Scientist: The target is the ribosome maturation factor RimM: MQAASRVVRKEITPVVLGRIAGIFGVKGWVKVFSYTEPREAILDYENWLLKRGDAWQEITVEEGKRHGSSVIAKLANVGDRDAAAELVDFDIVVPREELPDTEEREYYWTDLEGLQVVHRNGRSLGRVAYVMATGANDVLVVEGDRECLIPFVMDRFILDVDLARGVISVDWEWD

The starting design is a 65-residue minibinder: SLEMEVYKMIVLVAYLAHKLKKLDPAKEQWFENKLKAEMDAAKNLEQQLAILQKYYKQIQEALAQ

Folding the sequences together gives this model.
Amino acid sequence: MQAASRVVRKEITPVVLGRIAGIFGVKGWVKVFSYTEPREAILDYENWLLKRGDAWQEITVEEGKRHGSSVIAKLANVGDRDAAAELVDFDIVVPREELPDTEEREYYWTDLEGLQVVHRNGRSLGRVAYVMATGANDVLVVEGDRECLIPFVMDRFILDVDLARGVISVDWEWD
Amino acid sequence: SLEMEVYKMIVLVAYLAHKLKKLDPAKEQWFENKLKAEMDAAKNLEQQLAILQKYYKQIQEALAQ
Repeated sequence: MQAASRVVRKEITPVVLGRIAGIFGVKGWVKVFSYTEPREAILDYENWLLKRGDAWQEITVEEGKRHGSSVIAKLANVGDRDAAAELVDFDIVVPREELPDTEEREYYWTDLEGLQVVHRNGRSLGRVAYVMATGANDVLVVEGDRECLIPFVMDRFILDVDLARGVISVDWEWD
Repeated sequence: SLEMEVYKMIVLVAYLAHKLKKLDPAKEQWFENKLKAEMDAAKNLEQQLAILQKYYKQIQEALAQ
């Protein structure tokens, strides 16, 4: 199994990813209320823009982890409880244009929804209803005359994704 | 081929996980997280297939409750 054809899940609020919700401990860790899915994906950003009203600052994430239903993070130059408390209620944001362009052969979930799915033999299989994460490959759920689940693997089962024409070409068959 | 068996098993797991998500989304998320962790640690296709077969059975059992 390879990751070269992974679908990048689009978060609900791509401009605002979360919020500093509180302090955690006495060594400068913070609690983060994450809007990402999974919640710890917010930690994949090495730097956060923190915004509260007109105040903003960039801060580096040194480490973090899921903690129960929450996320905790250690931020650079935040070494004690008092420093961490000053960050409470900041939103964690990215500008929309600073979201990473997808790497080659990676696509945002919402870009795939609604696309027409056509088999290599020319037959339309329907349209992408949604993308399902499974813990292994992402799977397209395609609705047409019947439901068809297609593993999203570029150059194997997904031959082409033409966002401009709104068509995904596939080579996958249910027996 | 072993590779095709893995992909077919991924689709079968996805089908059951899809059903479970409608009934108990928290449990489905738990399975998804566990499956991802084990698949990320797998070193070959035989291990991947065994992991997928295990989770297929476990999700199937969860649906039967």

How does it sit on the target?

Colleague: All the structures and binding effects here are computed predictions, and experiments might show something different. The binder's first helix sets Met4, Tyr7 and Val11 against a hydrophobic patch formed by RimM's Pro151, Val153, Phe157, Trp172 and Trp174. Binder Glu3 forms a salt bridge with target Arg156, and binder His18 hydrogen-bonds to target Tyr130. The second helix rests on RimM's loop from Ala133 to Gly135. Throughout, residues numbered above 65 are the target's, and the rest are the binder's unless I say otherwise.

Scientist: What happens with Ala17 to Leu and His18 to Gln?

Colleague: The pair is expected to enhance affinity greatly, and this mutant becomes the parent. Leu17 reaches Thr134, where alanine had no steady contact. Gln18 keeps histidine's contacts with Tyr130 and Met132 and adds a hydrogen bond to Glu147. Either the added packing or the extra bond could account for the gain.

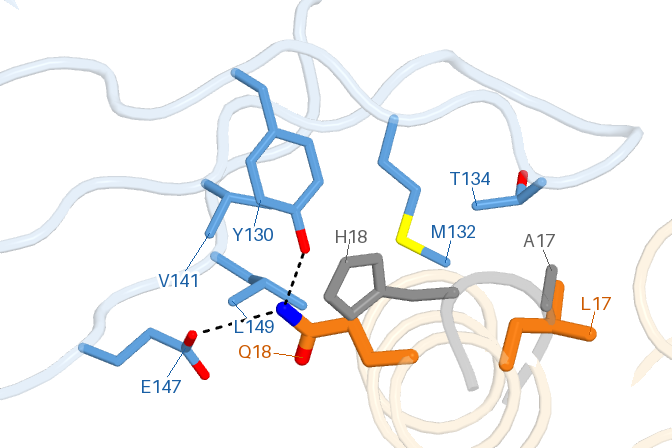
Ala17 to Leu and His18 to Gln near target Tyr130, Thr134 and Glu147, with old side chains gray, new ones orange and target residues blue. Each close-up shows one of several predicted models, with close polar atoms joined by dashes; the text goes by what most predictions agree on, which may be fewer bonds.

Scientist: And Met4 to Ala with Ala14 to Trp?

Colleague: That is expected to reduce affinity sharply, and the mutant has no reliable placement. In the parent, Met4 lies against Phe157 and Trp172, while Ala14 grazes Met132, Thr134, Val139 and Leu149. Tryptophan probably cannot fit there, and shortening Met4 would sacrifice hydrophobic contact.

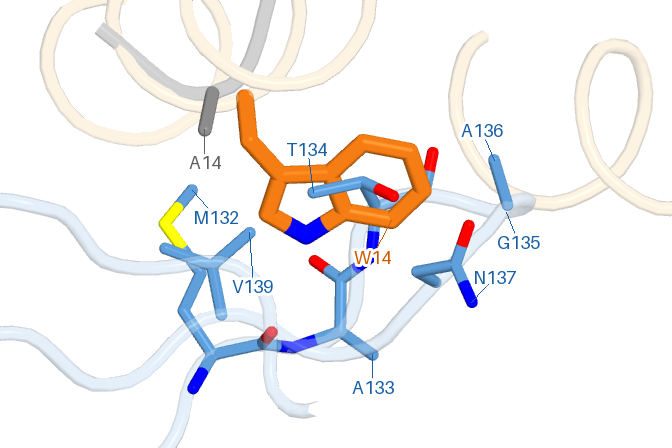
Ala14 to Trp, overlaid on the parent's pose, near target Met132, Thr134 and Val139.

Scientist: What about Met4 to Trp and Gln18 to Lys?

Colleague: Predicted affinity is essentially unchanged, so the parent stays. Trp4 covers the same aromatic residues as methionine. Lys18 still touches Met132 but trades the hydrogen bonds for a salt bridge with Glu147, perhaps an even exchange.

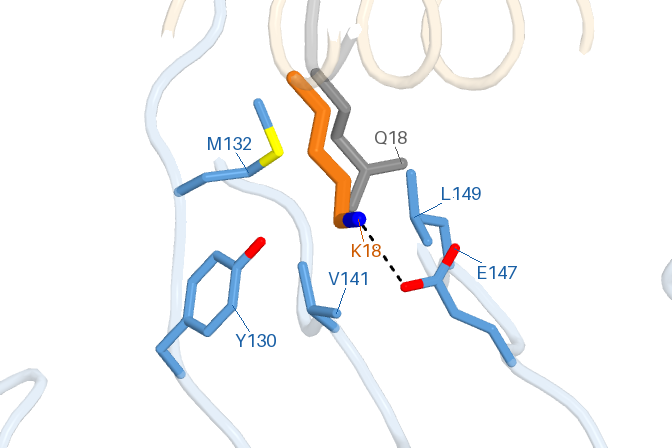
Gln18 to Lys beside target Tyr130, Met132 and Glu147.

Scientist: How does Val11 to Met fare with Gln18 to Ile?

Colleague: A large reduction in affinity is expected. Met11 keeps valine's partners and extends to Val139, Leu149 and Ile150. Ile18 meets Met132, Val141 and Leu149 but cannot hydrogen-bond to Tyr130 or Glu147. Meanwhile Tyr7 loses Pro151 and Trp172, so the new packing may come at the cost of both polar bonds and the helix's seating.

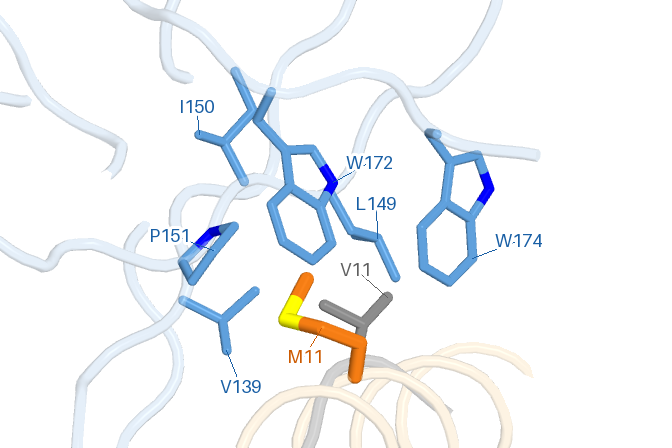
Val11 to Met among target Leu149, Pro151, Trp172 and Trp174.

Scientist: Ala14 to His, together with Glu32 to Leu?

Colleague: These are expected to reduce affinity greatly, and no dependable pose emerges. Histidine may crowd the surface that Ala14 only brushes. Glu32 lay against Ala133 and Thr134, but what leucine does there is unclear.

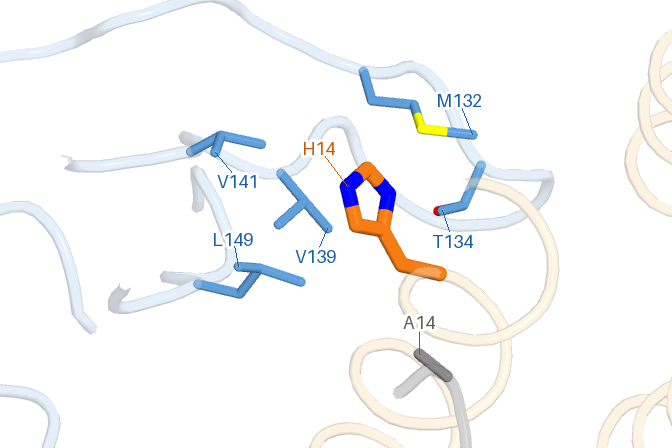
Ala14 to His near target Met132, Val139 and Leu149.

Scientist: What do Tyr7 to Ser and Leu12 to Val do?

Colleague: They are expected to reduce affinity. Ser7 retains Phe157 and Trp172 but loses the ring's contacts with Pro151 and Val153, and Tyr15 leaves Leu149. Neither residue at position 12 touches the target steadily here, so the missing ring is the likelier cause.

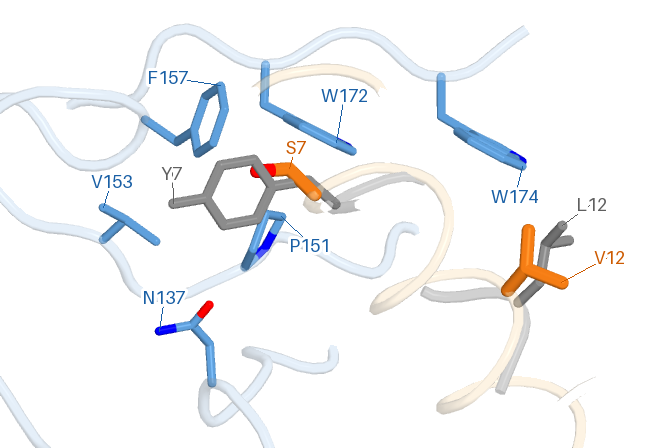
Tyr7 to Ser and Leu12 to Val with target Pro151, Val153, Phe157 and Trp174.

Scientist: And Tyr15 to His plus Lys36 to Ser?

Colleague: Expected affinity falls steeply. His15 touches Leu149 as tyrosine did, while Ser36 only skims the loop where lysine rested on Gly135. Contacts also rearrange elsewhere, with Ile10 losing Ala136 and Leu17 moving from Thr134 to Met132. Lysine's long chain may help seat the binder on that loop.

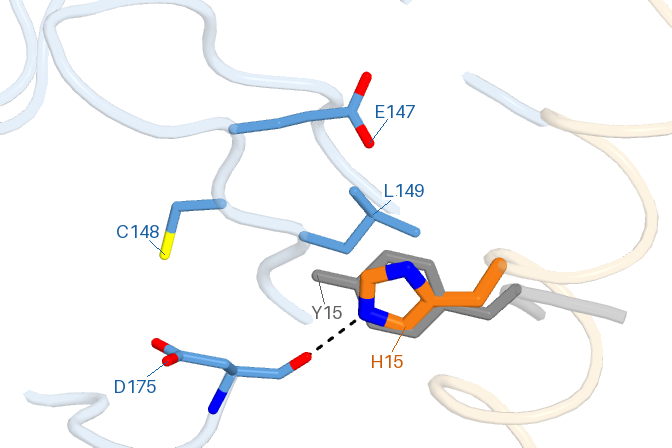
Tyr15 to His near target Glu147, Leu149 and Asp175.

Scientist: Suppose we take Ala14 to Gly and Lys36 to Leu.

Colleague: The combination is expected to reduce affinity severely, leaving the binding position uncertain. Glycine removes a target-facing methyl group and tends to destabilize helices, while branched leucine may fit Gly135 less well than lysine. Their effects cannot be separated.

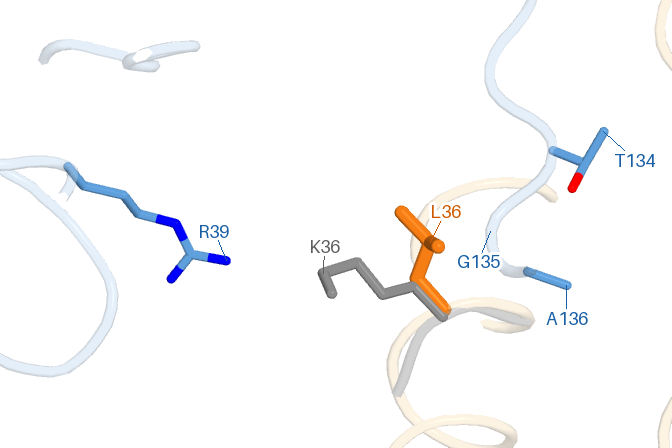
Lys36 to Leu, overlaid on the parent's pose, beside target Thr134, Gly135 and Ala136.

Scientist: What about Glu3 to Ile with Ile10 to Met?

Colleague: Much lower affinity is predicted, again without a trustworthy pose. Isoleucine cannot replace Glu3's salt bridge to Arg156, and methionine might disturb the fit that Ile10 had against Ala136 and Asn137.

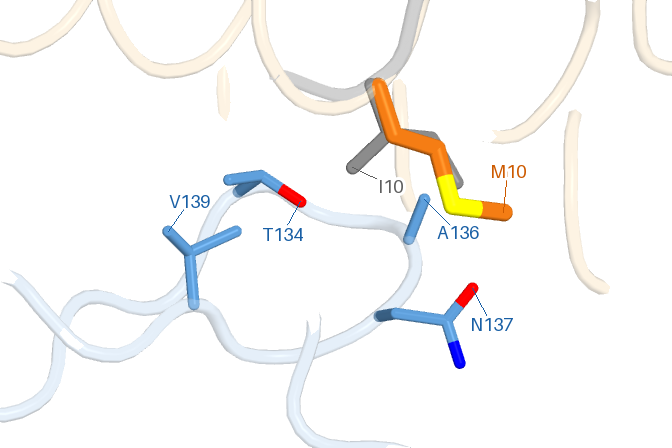
Ile10 to Met, overlaid on the parent's pose, near target Ala136 and Asn137.

Scientist: And Lys21 to Phe with Leu35 to Ile?

Colleague: This mutant is expected to enhance affinity, and both mutations pass into the parent. Position 21 has no steady target contact before or after, and Ile35 rests on Gly135 just as leucine did. Ala14 now settles against Met132, hinting at a closer fit, but the contacts do not really explain the gain.

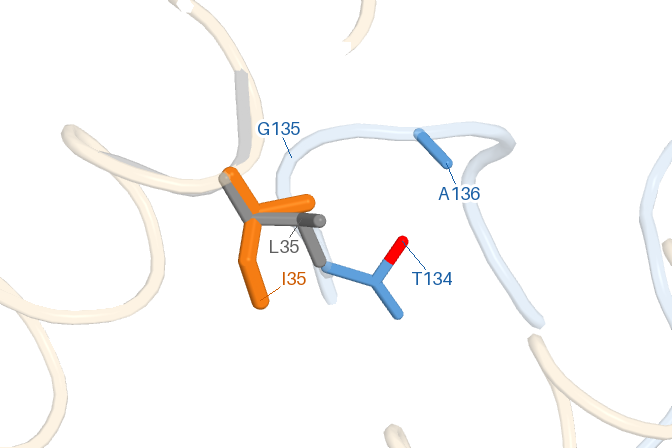
Leu35 to Ile beside target Gly135, with the earlier binder overlaid on the mutant's pose.

Scientist: How about Glu3 to Lys and Met4 to Glu?

Colleague: They are expected to reduce affinity greatly, and the binder cannot be placed with confidence. Lys3 would face the like-charged Arg156, and Glu4 would bring a charge to where methionine covered Phe157 and Trp172. Both look chemically mismatched.

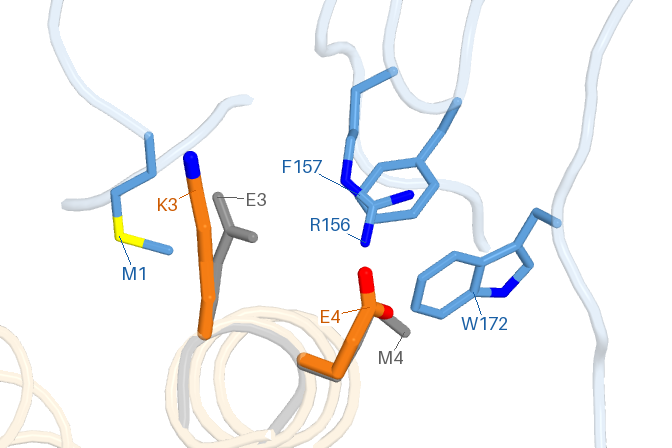
Glu3 to Lys and Met4 to Glu, overlaid on the parent's pose, near target Arg156, Phe157 and Trp172.

Scientist: Glu3 to Pro, alongside Glu28 to Phe?

Colleague: A reduction in affinity is expected. Pro3 gives up the salt bridge, although Ser1 and the backbone of Leu2 now hydrogen-bond to Arg156, perhaps compensating in part. Phe28 reaches Met132, whereas glutamate only grazed Ala133, but Ala14 loses Met132 and Glu32 loses Thr134.

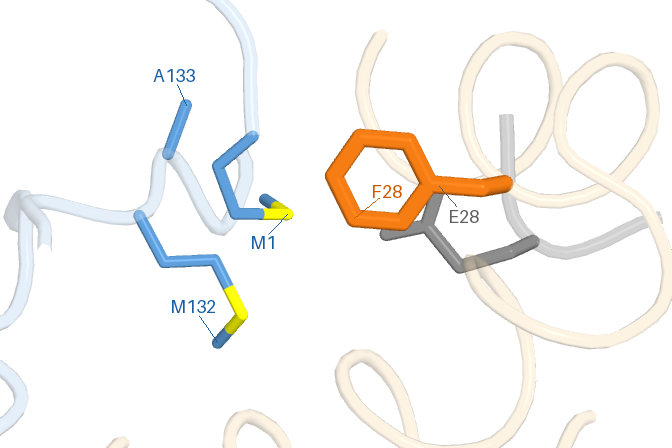
Glu28 to Phe near target Met132 and Ala133.

Scientist: What follows from Glu3 to Ala and Tyr7 to Asn?

Colleague: Predicted affinity drops a long way. Ala3 hardly reaches Arg156. Asn7 gains a hydrogen bond to Asn137 and keeps Phe157 and Trp172, but leaves Pro151 and Val153. The new bond apparently cannot repay the combined loss of the salt bridge and the ring.

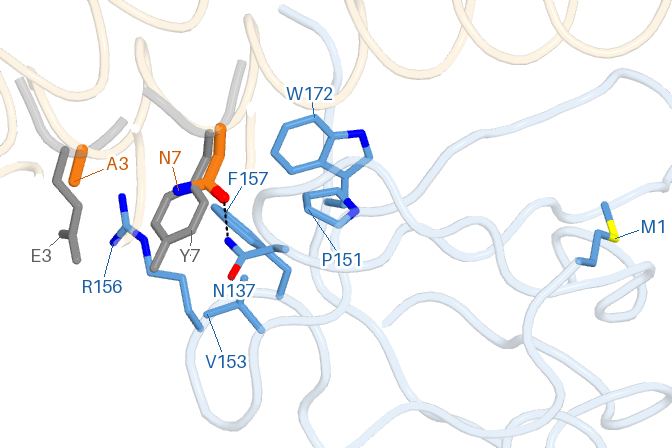
Glu3 to Ala and Tyr7 to Asn with target Asn137, Pro151, Val153 and Arg156.

Scientist: And Ala14 to Gly with Glu28 to Pro?

Colleague: That pair is expected to reduce affinity heavily. In this parent Ala14 nestles against Met132 and Val139, while glycine makes only glancing contacts. Position 28 loses its faint touch on Ala133. Glycine and proline both suit helices poorly, so the fold may suffer along with the packing.

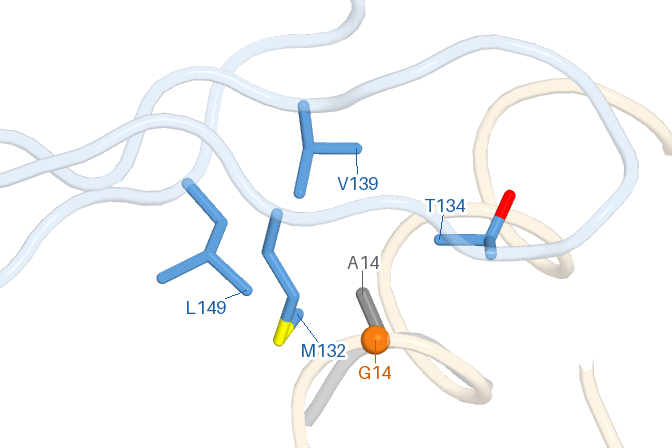
Ala14 to Gly facing target Met132, Thr134, Val139 and Leu149.

Scientist: What of Glu3 to Gln and Ile10 to Ala?

Colleague: Affinity is expected to be far lower. Gln3 makes no lasting contact despite matching glutamate in size, which suggests that Arg156 needs the charge. Ala10 also pulls back from Ala136 and Asn137, and the whole binder shifts, so either mutation could be responsible.

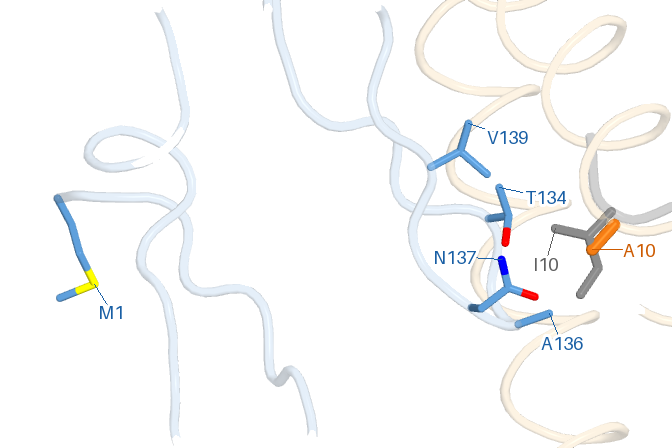
Ile10 to Ala near target Ala136 and Asn137.

Scientist: How does Ala14 to Asn do with Leu52 to Met?

Colleague: It is expected to reduce affinity greatly, with no convincing pose. Asparagine would push a larger, polar group against Met132 and Val139. Leu52, on the third helix, only brushed Ala136, so I suspect position 14 more.

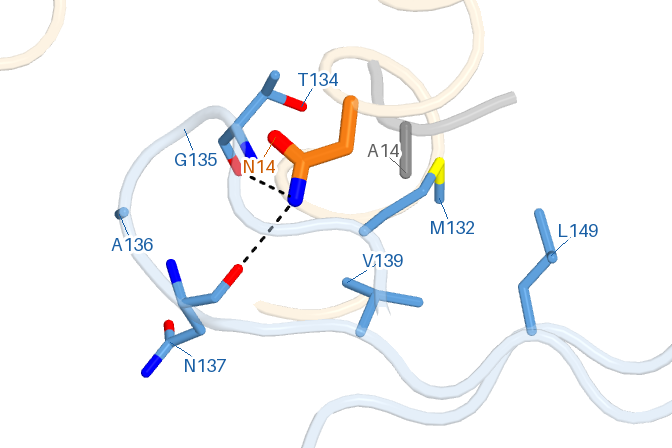
Ala14 to Asn, overlaid on the parent's pose, near target Met132, Thr134 and Val139.

Scientist: And Tyr15 to Lys with Glu32 to Val?

Colleague: Together they are expected to enhance affinity, making this mutant the parent. Lys15 largely withdraws from Leu149, which Val11 now contacts. Val32 gives up a salt bridge that glutamate had formed with the target's Arg9, but stays on Ala133 and Thr134. A compact nonpolar group may suit that loop, though neither mutation can be credited alone.

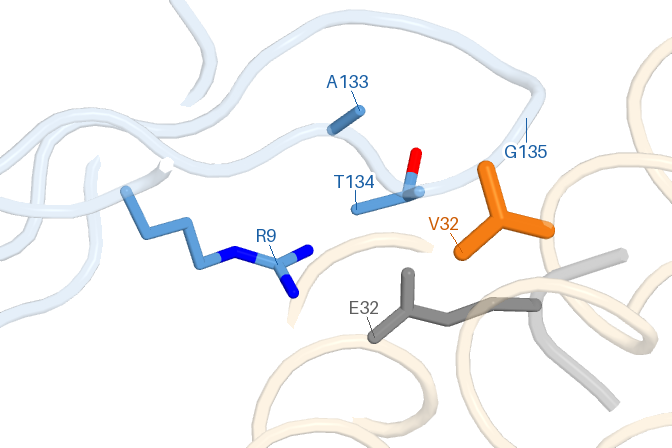
Glu32 to Val near target Arg9, Ala133 and Thr134.

Scientist: What about Ile10 to Thr and Leu12 to Lys?

Colleague: Expected affinity holds about level, and the parent is kept. Thr10 meets Thr134 instead of Ala136 and Asn137, and Lys12 drops the contact that leucine makes with Trp174 in this parent. Tyr7 picks up Asn137, possibly offsetting those losses.

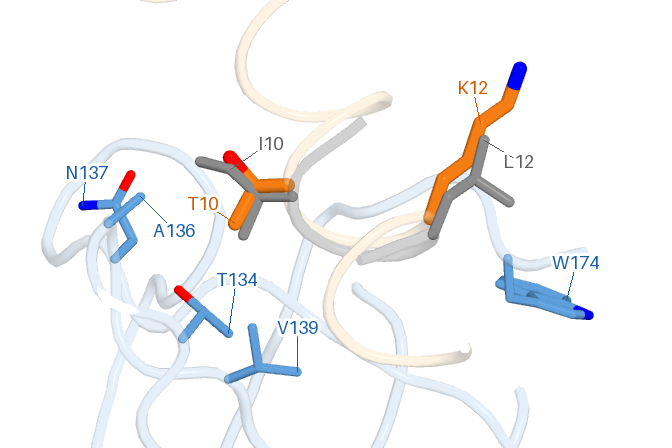
Ile10 to Thr and Leu12 to Lys with target Thr134, Ala136, Asn137 and Trp174.

Scientist: Which design comes out best overall?

Colleague: It carries Ala17 to Leu, His18 to Gln, Lys21 to Phe, Leu35 to Ile, Tyr15 to Lys and Glu32 to Val. Its interface is confidently modelled, and its predicted affinity is far above the starting design's.

Its sequence is: SLEMEVYKMIVLVAKLLQKLFKLDPAKEQWFVNKIKAEMDAAKNLEQQLAILQKYYKQIQEALAQ

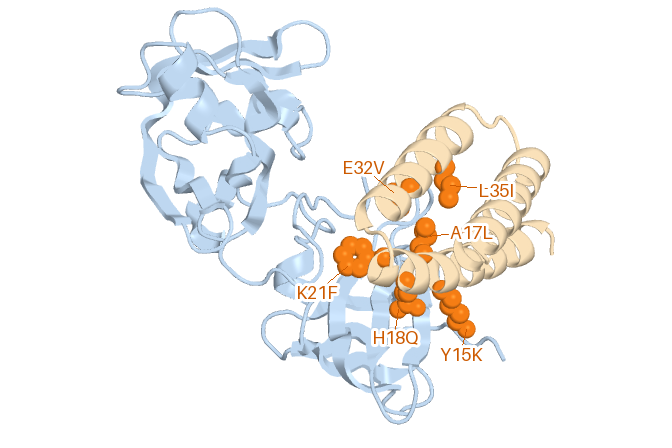
The whole final complex, with the target pale blue, the binder pale orange and side chains that differ from the start as orange spheres.

Scientist: So what does RimM want from a binder?

Colleague: The mutations come in pairs, so individual preferences are inferences. The predictions favor a helix with a hydrophobic face and a polar anchor at each end. One anchor is Glu3, opposite Arg156. The other is a long polar residue at 18 that reaches Glu147, either glutamine or apparently lysine. Between them, the favored face has a large hydrophobic residue at 4, tyrosine at 7 and valine at 11 on the aromatic patch, with alanine at 14 against Met132 and Val139.

Along the target's Ala133 to Asn137 loop, they favor isoleucine or threonine at 10, together with Leu17, Val32, Ile35 and Lys36. They disfavor losing the negative charge at 3, shrinking Tyr7, replacing Ala14 with anything larger or smaller, putting glycine or proline into the helices, and trading the polar bonds at 18 for more hydrophobic bulk.